Fitting a nanobody to a PRELI/MSF1 domain

Oily side chains offer a binder few directional bonds, and loops offer no rigid shape to fit against. This site, on a PRELI/MSF1 domain-containing protein from Saccharomycetales, poses both problems: it is mostly loop, with some helix and strand, and largely hydrophobic. The binder is a nanobody (VHH) of 118 residues.

Target sequence: MVLYFENKHNYNFDFETASLAYLNRYPNPFAKHVLSVDTLDHYIDSQGQLCTTRVVVKRGKLPSFIKPFLGVANLNSWIIEKSIINPKTKTLISYTSNIDHRKFIRVEEYIKYKGDVGAGCTTVESKVKFSSNFFGLKSKIEEWSHKRFSTNIQNSRDGLNYVMTKLKERGRNYLIQKQAQMMMQILNQVD

Starting nanobody: EVQLVESGGGLVQPGGSLRLSCAASDYTFSINGMGWYRQAPGKGREFVAAISRNGNPDYADSVKGRFTISRDNSKNTVYLQMNSLRAEDTAVYYCAAGVVSEGIYFYWGQGTQVTVSS

Co-folded model of the target and the binder:
Amino acid sequence: MVLYFENKHNYNFDFETASLAYLNRYPNPFAKHVLSVDTLDHYIDSQGQLCTTRVVVKRGKLPSFIKPFLGVANLNSWIIEKSIINPKTKTLISYTSNIDHRKFIRVEEYIKYKGDVGAGCTTVESKVKFSSNFFGLKSKIEEWSHKRFSTNIQNSRDGLNYVMTKLKERGRNYLIQKQAQMMMQILNQVD
Amino acid sequence: EVQLVESGGGLVQPGGSLRLSCAASDYTFSINGMGWYRQAPGKGREFVAAISRNGNPDYADSVKGRFTISRDNSKNTVYLQMNSLRAEDTAVYYCAAGVVSEGIYFYWGQGTQVTVSS
């Protein structure tokens, strides 16, 4: 069974701010279910594009109609994220997908950011493909997946707005402070 | 790959009883939960009952007090005792099983027909 969702949104921030915020969006108060982010690859290609590959671990909620059979309320999922930033065209494209649990559920998201020249705005388009083996539960899956998509979009908007606002207020020092806070958390766990 | 085989469906009068069975085979990992969904003609599948590996049952409100789920872990078999059957219980009953290991796996049986009518 395959379901498709899409959404388009406009941020009142320029492309440089939005693209930097996208790459540095975790942690933020609206993404508490993101447990870790690890960069596997990060380089500038021959066309001057910034190419980044990351693995994100998220804690996800299971549908209530499945929970009695699995014995868990939540399940961690490993997400591959591949993004390309083209500063010449002011575009960011991103692909994300879970790399585990794919025989059960597969979620693929295609994101495109496009900067508006001279307007200080960035348009975002999100397209999600949702694949599952829940044949015979079509209406429950449609309701659950629609609700999941709506919640994820709202949290992503709130999270990105938070990071972009902090970047505009504090500049790149916000990212340095954010990295320092993460290092302090790691040092505290060692004790 | 887990295979689920249901049995015990049939035709019964209102107020009667049936016992469904579902045996699991061809599995590599321990099965976490087993249970039953049902589907009436033209309707979606609805949850009926499930039982954990430890024997903890869960029931849909519509069947509480009438249906009893049980499990024999030595045979990897789940049973559904259906008492005080009503016309509204008429459906195809599907066995389901969940496995959580390095991933989530959810398996369906072929279904068995239960018909409650005079």
């Amino acid at each position: 069974m395959v379901l498709y969702f899409e959404n388009k949104h406009n941020y009142n921030f320029d492309f440089e701010t939005a693209s930097l915020a996208y790459l540095n969006r975790y942690p933020n108060p609206f993404a508490k279910h993101v447990l870790s982010v690890d960069t596997l690859d990060h380089y500038i290609d021959s066309q001057g594009q910034l190419c980044t590959t990351r693995v994100v671990v998220k804690r996800g909620k299971l549908p209530s109609f499945i929970k009695p059979f699995l014995g868990v309320a939540n399940l961690n999922s490993w997400i591959i994220e591949k993004s390309i930033i083209n500063p010449k065209t002011k575009t960011l494209i991103s692909y994300t997908s879970n790399i585990d649990h794919r025989k059960f559920i597969r979620v693929e998201e295609y994101i495109k950011y496009k900067g508006d020249v001279g307007a200080g705005c960035t348009t975002v388009e999100s397209k999600v493909k949702f694949s599952s083996n829940f044949f015979g539960l079509k209406s429950k899956i449609e309701e659950w997946s629609h609700k999941r998509f709506s919640t994820n979009i709202q949290n992503s908007r709130d999270g990105l707005n938070y990071v972009m606002t902090k970047l505009k207020e504090r500049g790149r020092n916000y990212l340095i402070q954010k990295q320092a806070q993460m290092m302090m958390q790691i040092l505290n766990q060692v004790d | 790959e887990v295979q689920l085989v249901e049995s015990g469906g049939g035709l019964v009068q209102p107020g009667g009883s049936l016992r469904l069975s579902c045996a699991a085979s061809d599995y590599t990992f321990s099965i976490n939960g087993m249970g039953w969904y049902r589907q009436a003609p033209g309707k979606g599948r609805e949850f009926v009952a499930a039982i954990s590996r430890n024997g903890n049952p869960d029931y849909a409100d519509s069947v509480k007090g009438r249906f009893t789920i049980s499990r024999d872990n030595s045979k990897n078999t789940v049973y559904l005792q259906m008492n005080s059957l009503r016309a509204e219980d008429t459906a195809v009953y599907y066995c389901a099983a969940g496995v959580v290991s390095e991933g989530i796996y959810f398996y369906w049986g072929q279904g068995t027909q239960v018909t409650v009518s005079s």

All structures here, and every rise or fall in binding, come from computation and have not been checked by experiment. Numbering runs sequentially along each chain, not by an antibody scheme. Each mutant is made from the working design, the best so far, and compared with it.

Mutant 1. What does p.Ala50Ile, which enlarges a small side chain in CDR2, do to the starting nanobody? Result: it ranks worse. Neither version settles into a reliable position on the target, so there are no contacts to explain the difference. The starting sequence remains the working design.

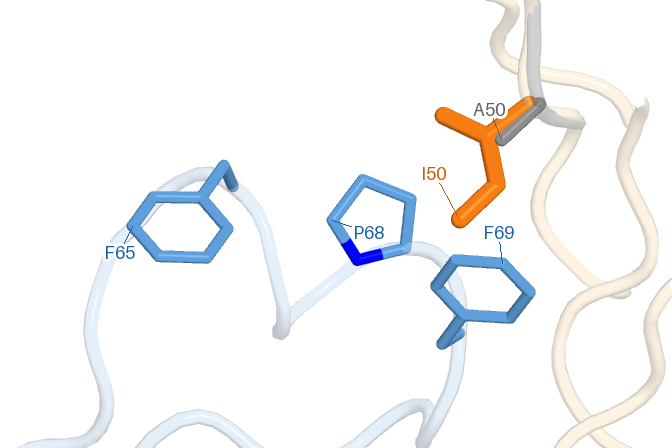
The p.Ala50Ile site, with the old binder laid onto the new pose, showing the old side chain in gray, the new one in orange and target Phe65, Pro68 and Phe69 in blue. Throughout, dashed lines are the polar contacts of just the one model drawn; a bond that most other predictions lack is treated as absent in the text.

Mutant 2. Does one extra carbon in CDR3, through p.Val100Ile, make a difference? Result: it is predicted to boost binding. Where the valine version has no dependable placement, binder Ile100 rests against target Leu70 and Val72. The longer branch probably reaches these aliphatic side chains and shields them from water. This mutant becomes the working design.

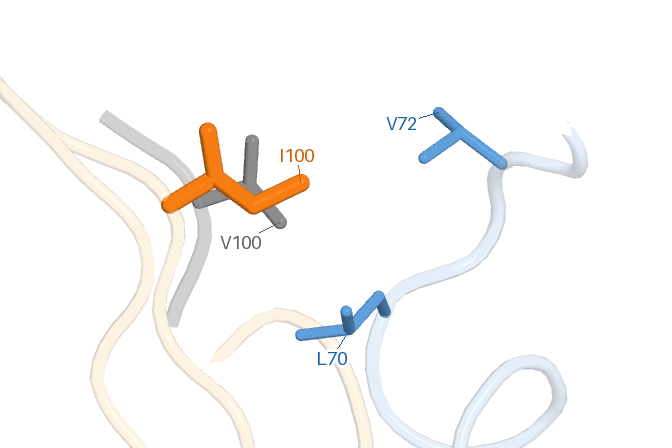
The p.Val100Ile substitution beside target Leu70 and Val72.

Mutant 3. How does CDR1 respond to a small polar side chain, p.Gly33Ser? Result: computed binding goes down sharply. Binder Gly33 forms a backbone-to-backbone hydrogen bond with target Phe69, whereas the serine mutant cannot be placed with confidence. Such a bond brings the main chains close together, which may leave no room for a side chain.

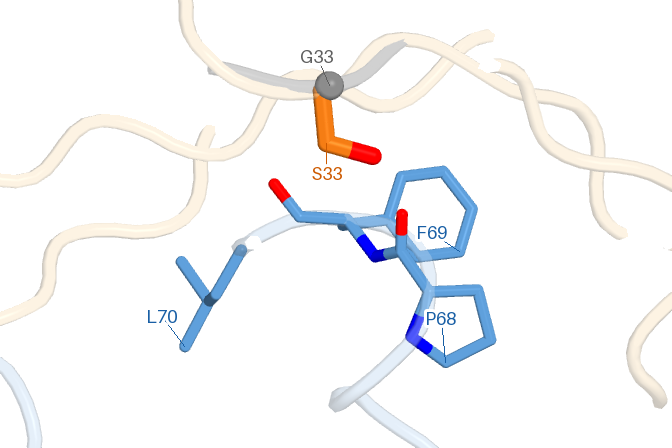
The p.Gly33Ser mutant laid onto the earlier pose, with target Pro68, Phe69 and Leu70.

Mutant 4. And if that side chain is long, flexible and nonpolar, as in p.Gly33Met? Result: it scores far below the working design. The pose that holds the backbone bond to target Phe69 again becomes uncertain. Since polar and nonpolar replacements both fare badly, space or backbone geometry seems to matter more than polarity. Gly33 stays.

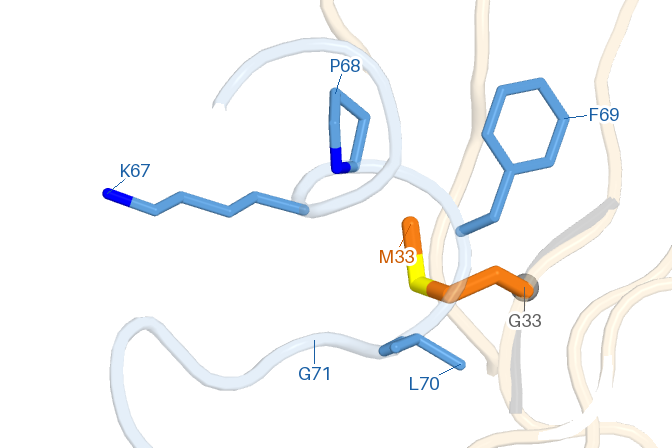
The p.Gly33Met mutant laid onto the earlier pose, with target residues Lys67 through Gly71.

Mutant 5. What follows when p.Ala96Arg puts a positive charge at the base of CDR3? Result: it is predicted to destabilize the complex greatly. Binder Ala96 lies against the ring of target Phe69, while the arginine version finds no convincing arrangement. A long, charged group is probably hard to fit where a methyl group suffices, and costly to strip of water.

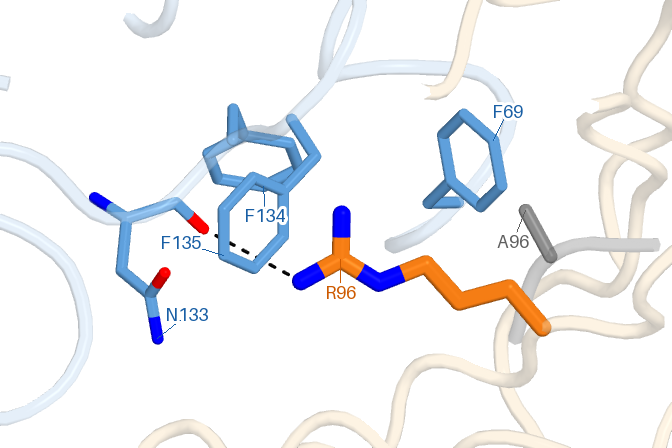
The p.Ala96Arg substitution with target Phe69, Asn133, Phe134 and Phe135.

Mutant 6. Can an aliphatic side chain stand in for an aromatic one in CDR3, as in p.Phe106Ile? Result: the mutant ranks worse. Binder Phe106 nestles against target Phe69 and Phe134, and with isoleucine the placement is no longer trustworthy. Hydrophobicity is preserved, so the loss may reflect the reach and flat face of the ring.

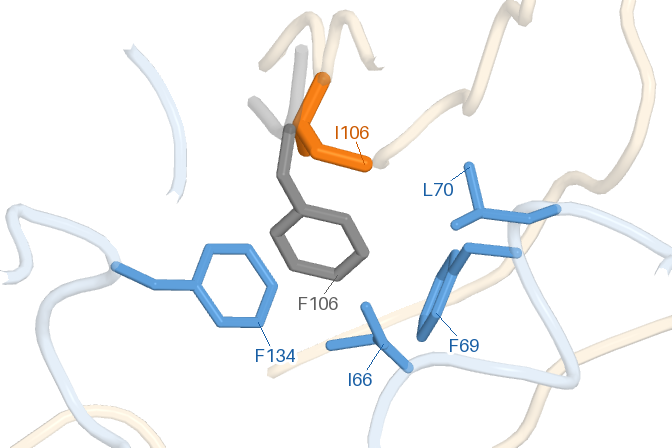
The p.Phe106Ile substitution among target Ile66, Phe69, Leu70 and Phe134.

Mutant 7. What comes of exchanging an acid for a ring in CDR2, with p.Asp58Tyr? Result: it is predicted to diminish binding. Binder Asp58 leans on target Pro68, but the tyrosine mutant has no well-defined pose. Aromatic rings often pair well with proline, so this one may simply be too large for the position.

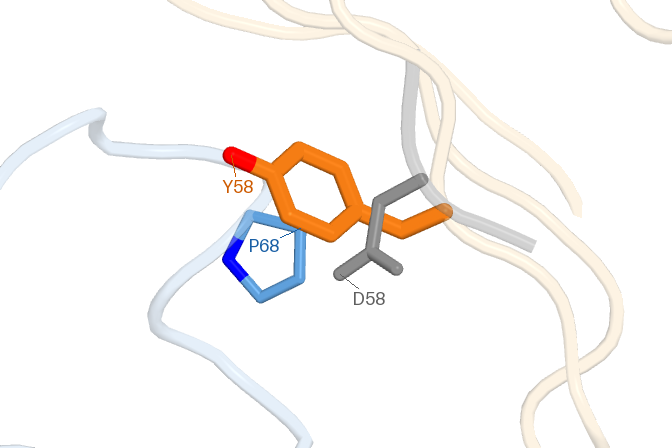
The p.Asp58Tyr substitution next to target Pro68.

Mutant 8. What is the effect of p.Phe106Tyr, which keeps the ring and adds a hydroxyl? Result: computed binding goes down steeply. The packing of binder Phe106 against target Phe69 and Phe134 gives way to an uncertain placement. The hydroxyl may crowd its neighbours or be buried without a partner, which would explain why this seemingly mild change costs more than isoleucine does.

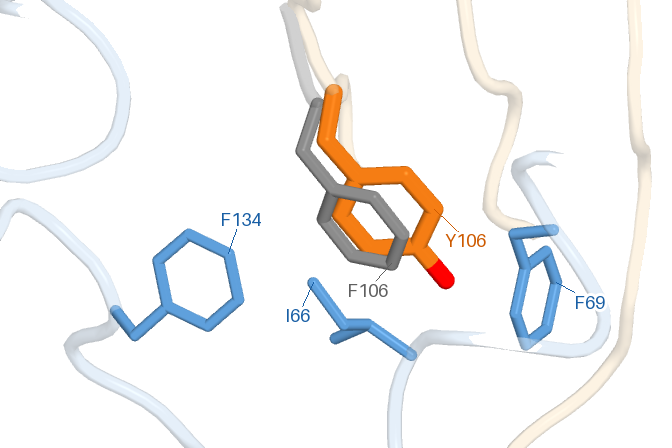
The p.Phe106Tyr mutant laid onto the earlier pose, with target Ile66, Phe69 and Phe134.

Mutant 9. How does a smaller, polar residue fare in CDR3, with p.Ile100Ser? Result: it scores below the working design. Binder Ile100 covers target Leu70 and Val72, and serine leaves the complex without a settled geometry. As with the original valine, there is probably too little nonpolar surface to span that patch.

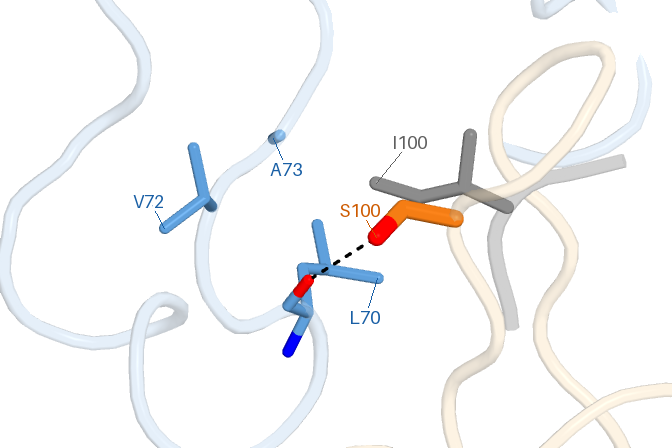
The p.Ile100Ser substitution near target Leu70, Val72 and Ala73.

Mutant 10. What happens when p.Asn32Leu replaces a CDR1 amide with a hydrocarbon of similar size? Result: the mutant ranks far worse. Binder Asn32 sits against target Leu70, and the leucine version cannot be positioned reliably. The amide can also hydrogen-bond to the backbone of that target residue, which a leucine side chain cannot do, and this is a plausible source of the loss.

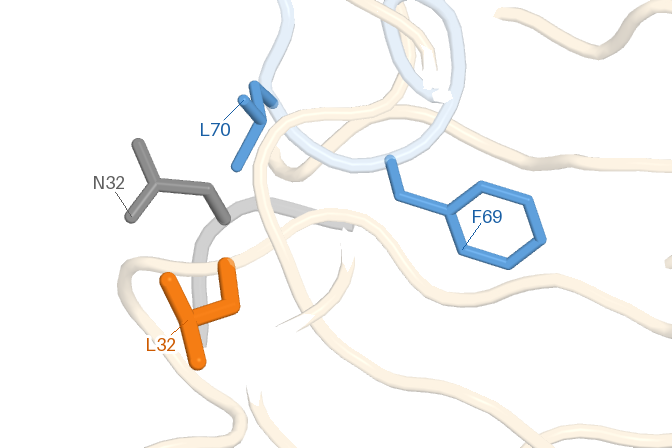
The p.Asn32Leu mutant laid onto the earlier pose, with target Phe69 and Leu70.

Mutant 11. What does a large ring near the start of CDR3 bring, through p.Ala97Tyr? Result: it is predicted to diminish binding substantially. Binder Ala97 only grazes target Phe69, and tyrosine yields no credible pose. A light contact need not mean spare room: the ring may collide with the target or reshape its own loop.

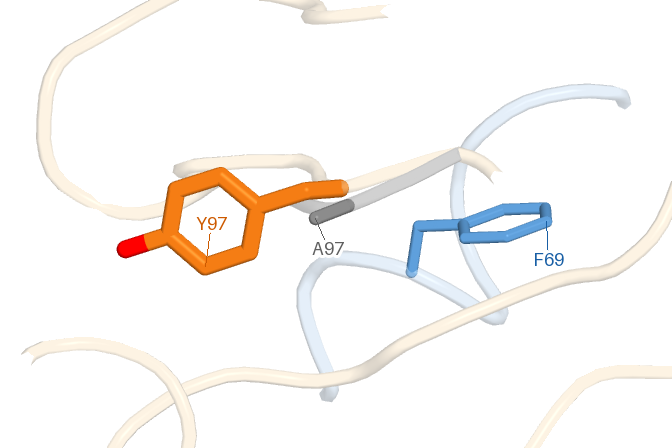
The p.Ala97Tyr substitution beside target Phe69.

Mutant 12. How does a negative charge behave in place of the CDR3 phenylalanine, with p.Phe106Glu? Result: it scores far below the working design. The ring that meets target Phe69 and Phe134 is gone, and so is any confidence in the pose. A carboxylate is likely a poor neighbour for these nonpolar rings. Phe106 is kept, having outranked isoleucine, tyrosine and glutamate.

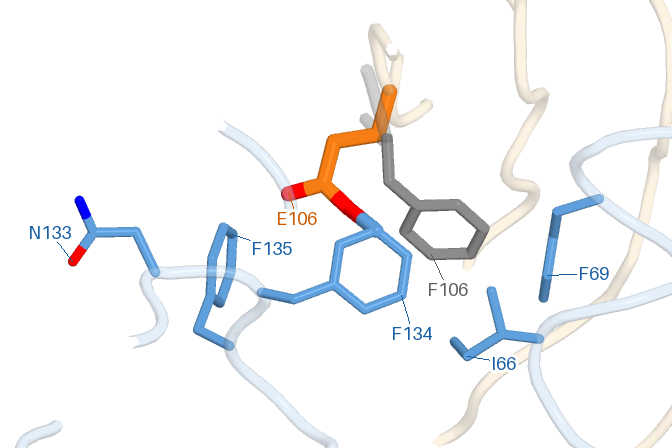
The p.Phe106Glu substitution with target Ile66, Phe69, Asn133, Phe134 and Phe135.

Mutant 13. Does an added methyl group in CDR2, from p.Ser52Thr, change anything? Result: computed binding goes up. Binder Ser52 has no consistent contact with the target, whereas Thr52 brushes target Pro68 and Gly71. Elsewhere, binder Ile104 loses its contact with target His101. The methyl may fill a small gap, although such light contacts are only a partial explanation. The working design now carries p.Ser52Thr + p.Val100Ile.

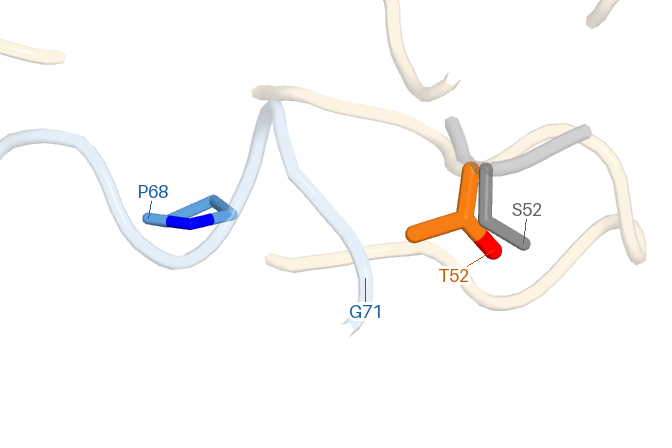
The p.Ser52Thr substitution near target Pro68 and Gly71.

Mutant 14. What if that side chain is removed altogether, by p.Thr52Gly? Result: the mutant ranks worse. Binder Gly52 still skims target Pro68 but gives up the contact that threonine makes with target Gly71. With serine also behind threonine, a little bulk appears useful here, and Thr52 is retained.

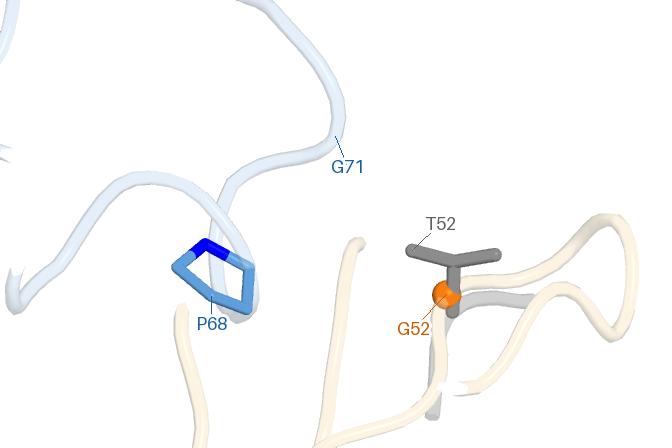
The p.Thr52Gly substitution with target Pro68 and Gly71.

Mutant 15. What does the same trimming do further along CDR2, with p.Asp58Gly? Result: it is predicted to destabilize the complex severely. Binder Asp58 no longer supports target Pro68, and the placement becomes doubtful. Glycine may loosen the backbone as well. Aspartate outranks both a larger and a smaller residue, which suggests a size preference but says little about its charge.

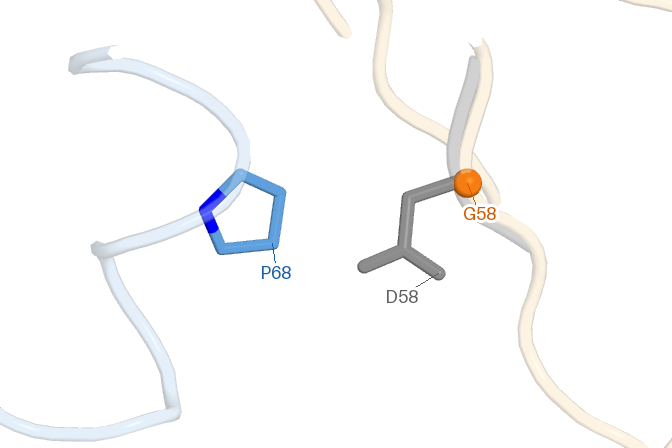
The p.Asp58Gly mutant laid onto the earlier pose, with target Pro68.

Mutant 16. How does an aromatic side chain compare with the CDR3 isoleucine, in p.Ile100Tyr? Result: computed binding goes down. Binder Tyr100 leaves target Leu70 and Val72 and makes only glancing contact with target His101. Binder Asn32 also loses its hydrogen bond to the backbone of target Leu70. The ring seems too bulky for the patch that isoleucine fits, so Ile100 stays.

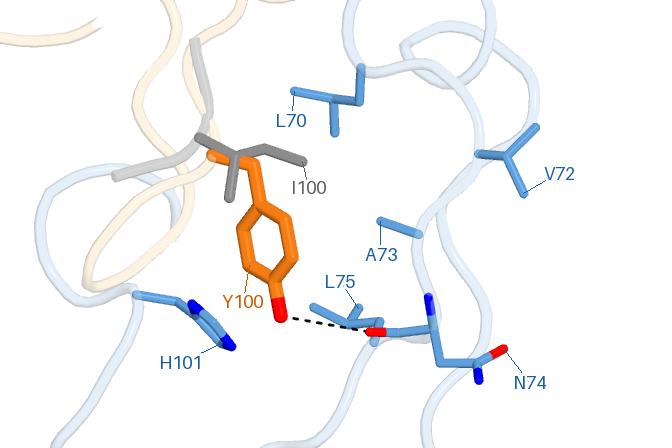
The p.Ile100Tyr substitution with target Leu70, Val72, Ala73, Asn74, Leu75 and His101.

Mutant 17. What results from swapping a CDR3 tyrosine for an acid, with p.Tyr105Glu? Result: it is predicted to boost binding greatly. Binder Tyr105 lies along target Lys103, and Glu105 keeps that packing while adding a salt bridge to the lysine. New contacts also appear between binder Phe47 and target Phe65, binder Ile104 and target Phe134, and binder Phe106 and target Leu137. The charge pair may help seat the neighbouring hydrophobic groups. This mutant becomes the working design.

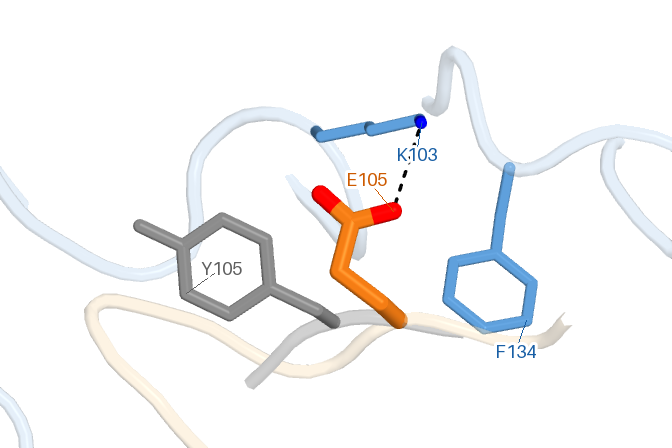
The p.Tyr105Glu substitution with target Lys103 and Phe134.

The best design overall is p.Ser52Thr + p.Val100Ile + p.Tyr105Glu. It ranks far better than the starting nanobody, and its interface is predicted with moderate confidence.

Final nanobody: EVQLVESGGGLVQPGGSLRLSCAASDYTFSINGMGWYRQAPGKGREFVAAITRNGNPDYADSVKGRFTISRDNSKNTVYLQMNSLRAEDTAVYYCAAGVISEGIEFYWGQGTQVTVSS

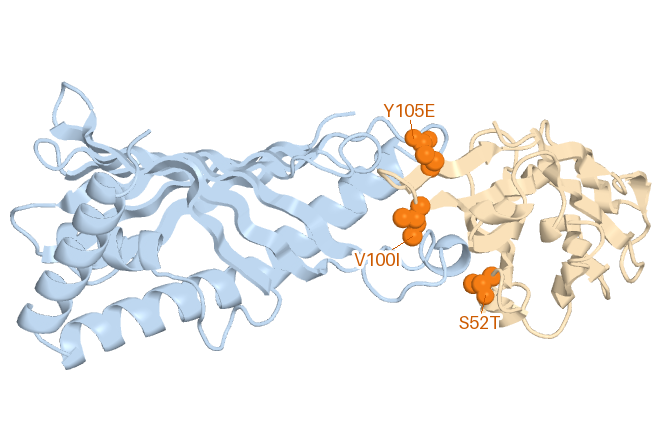
The whole final complex, with the target in pale blue, the binder in pale orange and the side chains that differ from the start as orange spheres.

What does this target want from a binder? The predictions favor close nonpolar packing around target Phe69 and its neighbours. That means a phenylalanine at binder position 106, against target Ile66, Phe69, Phe134 and Leu137, and a mid-sized aliphatic side chain at 100, against target Leu70 and Val72. Small residues are favored at binder 96 and 97, with threonine at 52 and aspartate at 58 beside target Gly71 and Pro68, respectively. Binder Ala50 lies against target Pro68 and Phe69, and Ile104 and the framework residues Tyr37, Arg45, Phe47 and Trp108 extend the modelled interface, though these five are never varied.

The predictions also favor polar groups with a definite partner: binder Gly33 and Asn32 bonded to the backbone of target Phe69 and Leu70, and a glutamate at binder 105 facing target Lys103. They disfavor adding a side chain at binder 33, removing the amide at 32, placing bulk or charge at 96, and putting a hydroxyl or acid at 106. Large rings at 58, 97 and 100 are also best avoided, as is trimming 52, 58 or 100.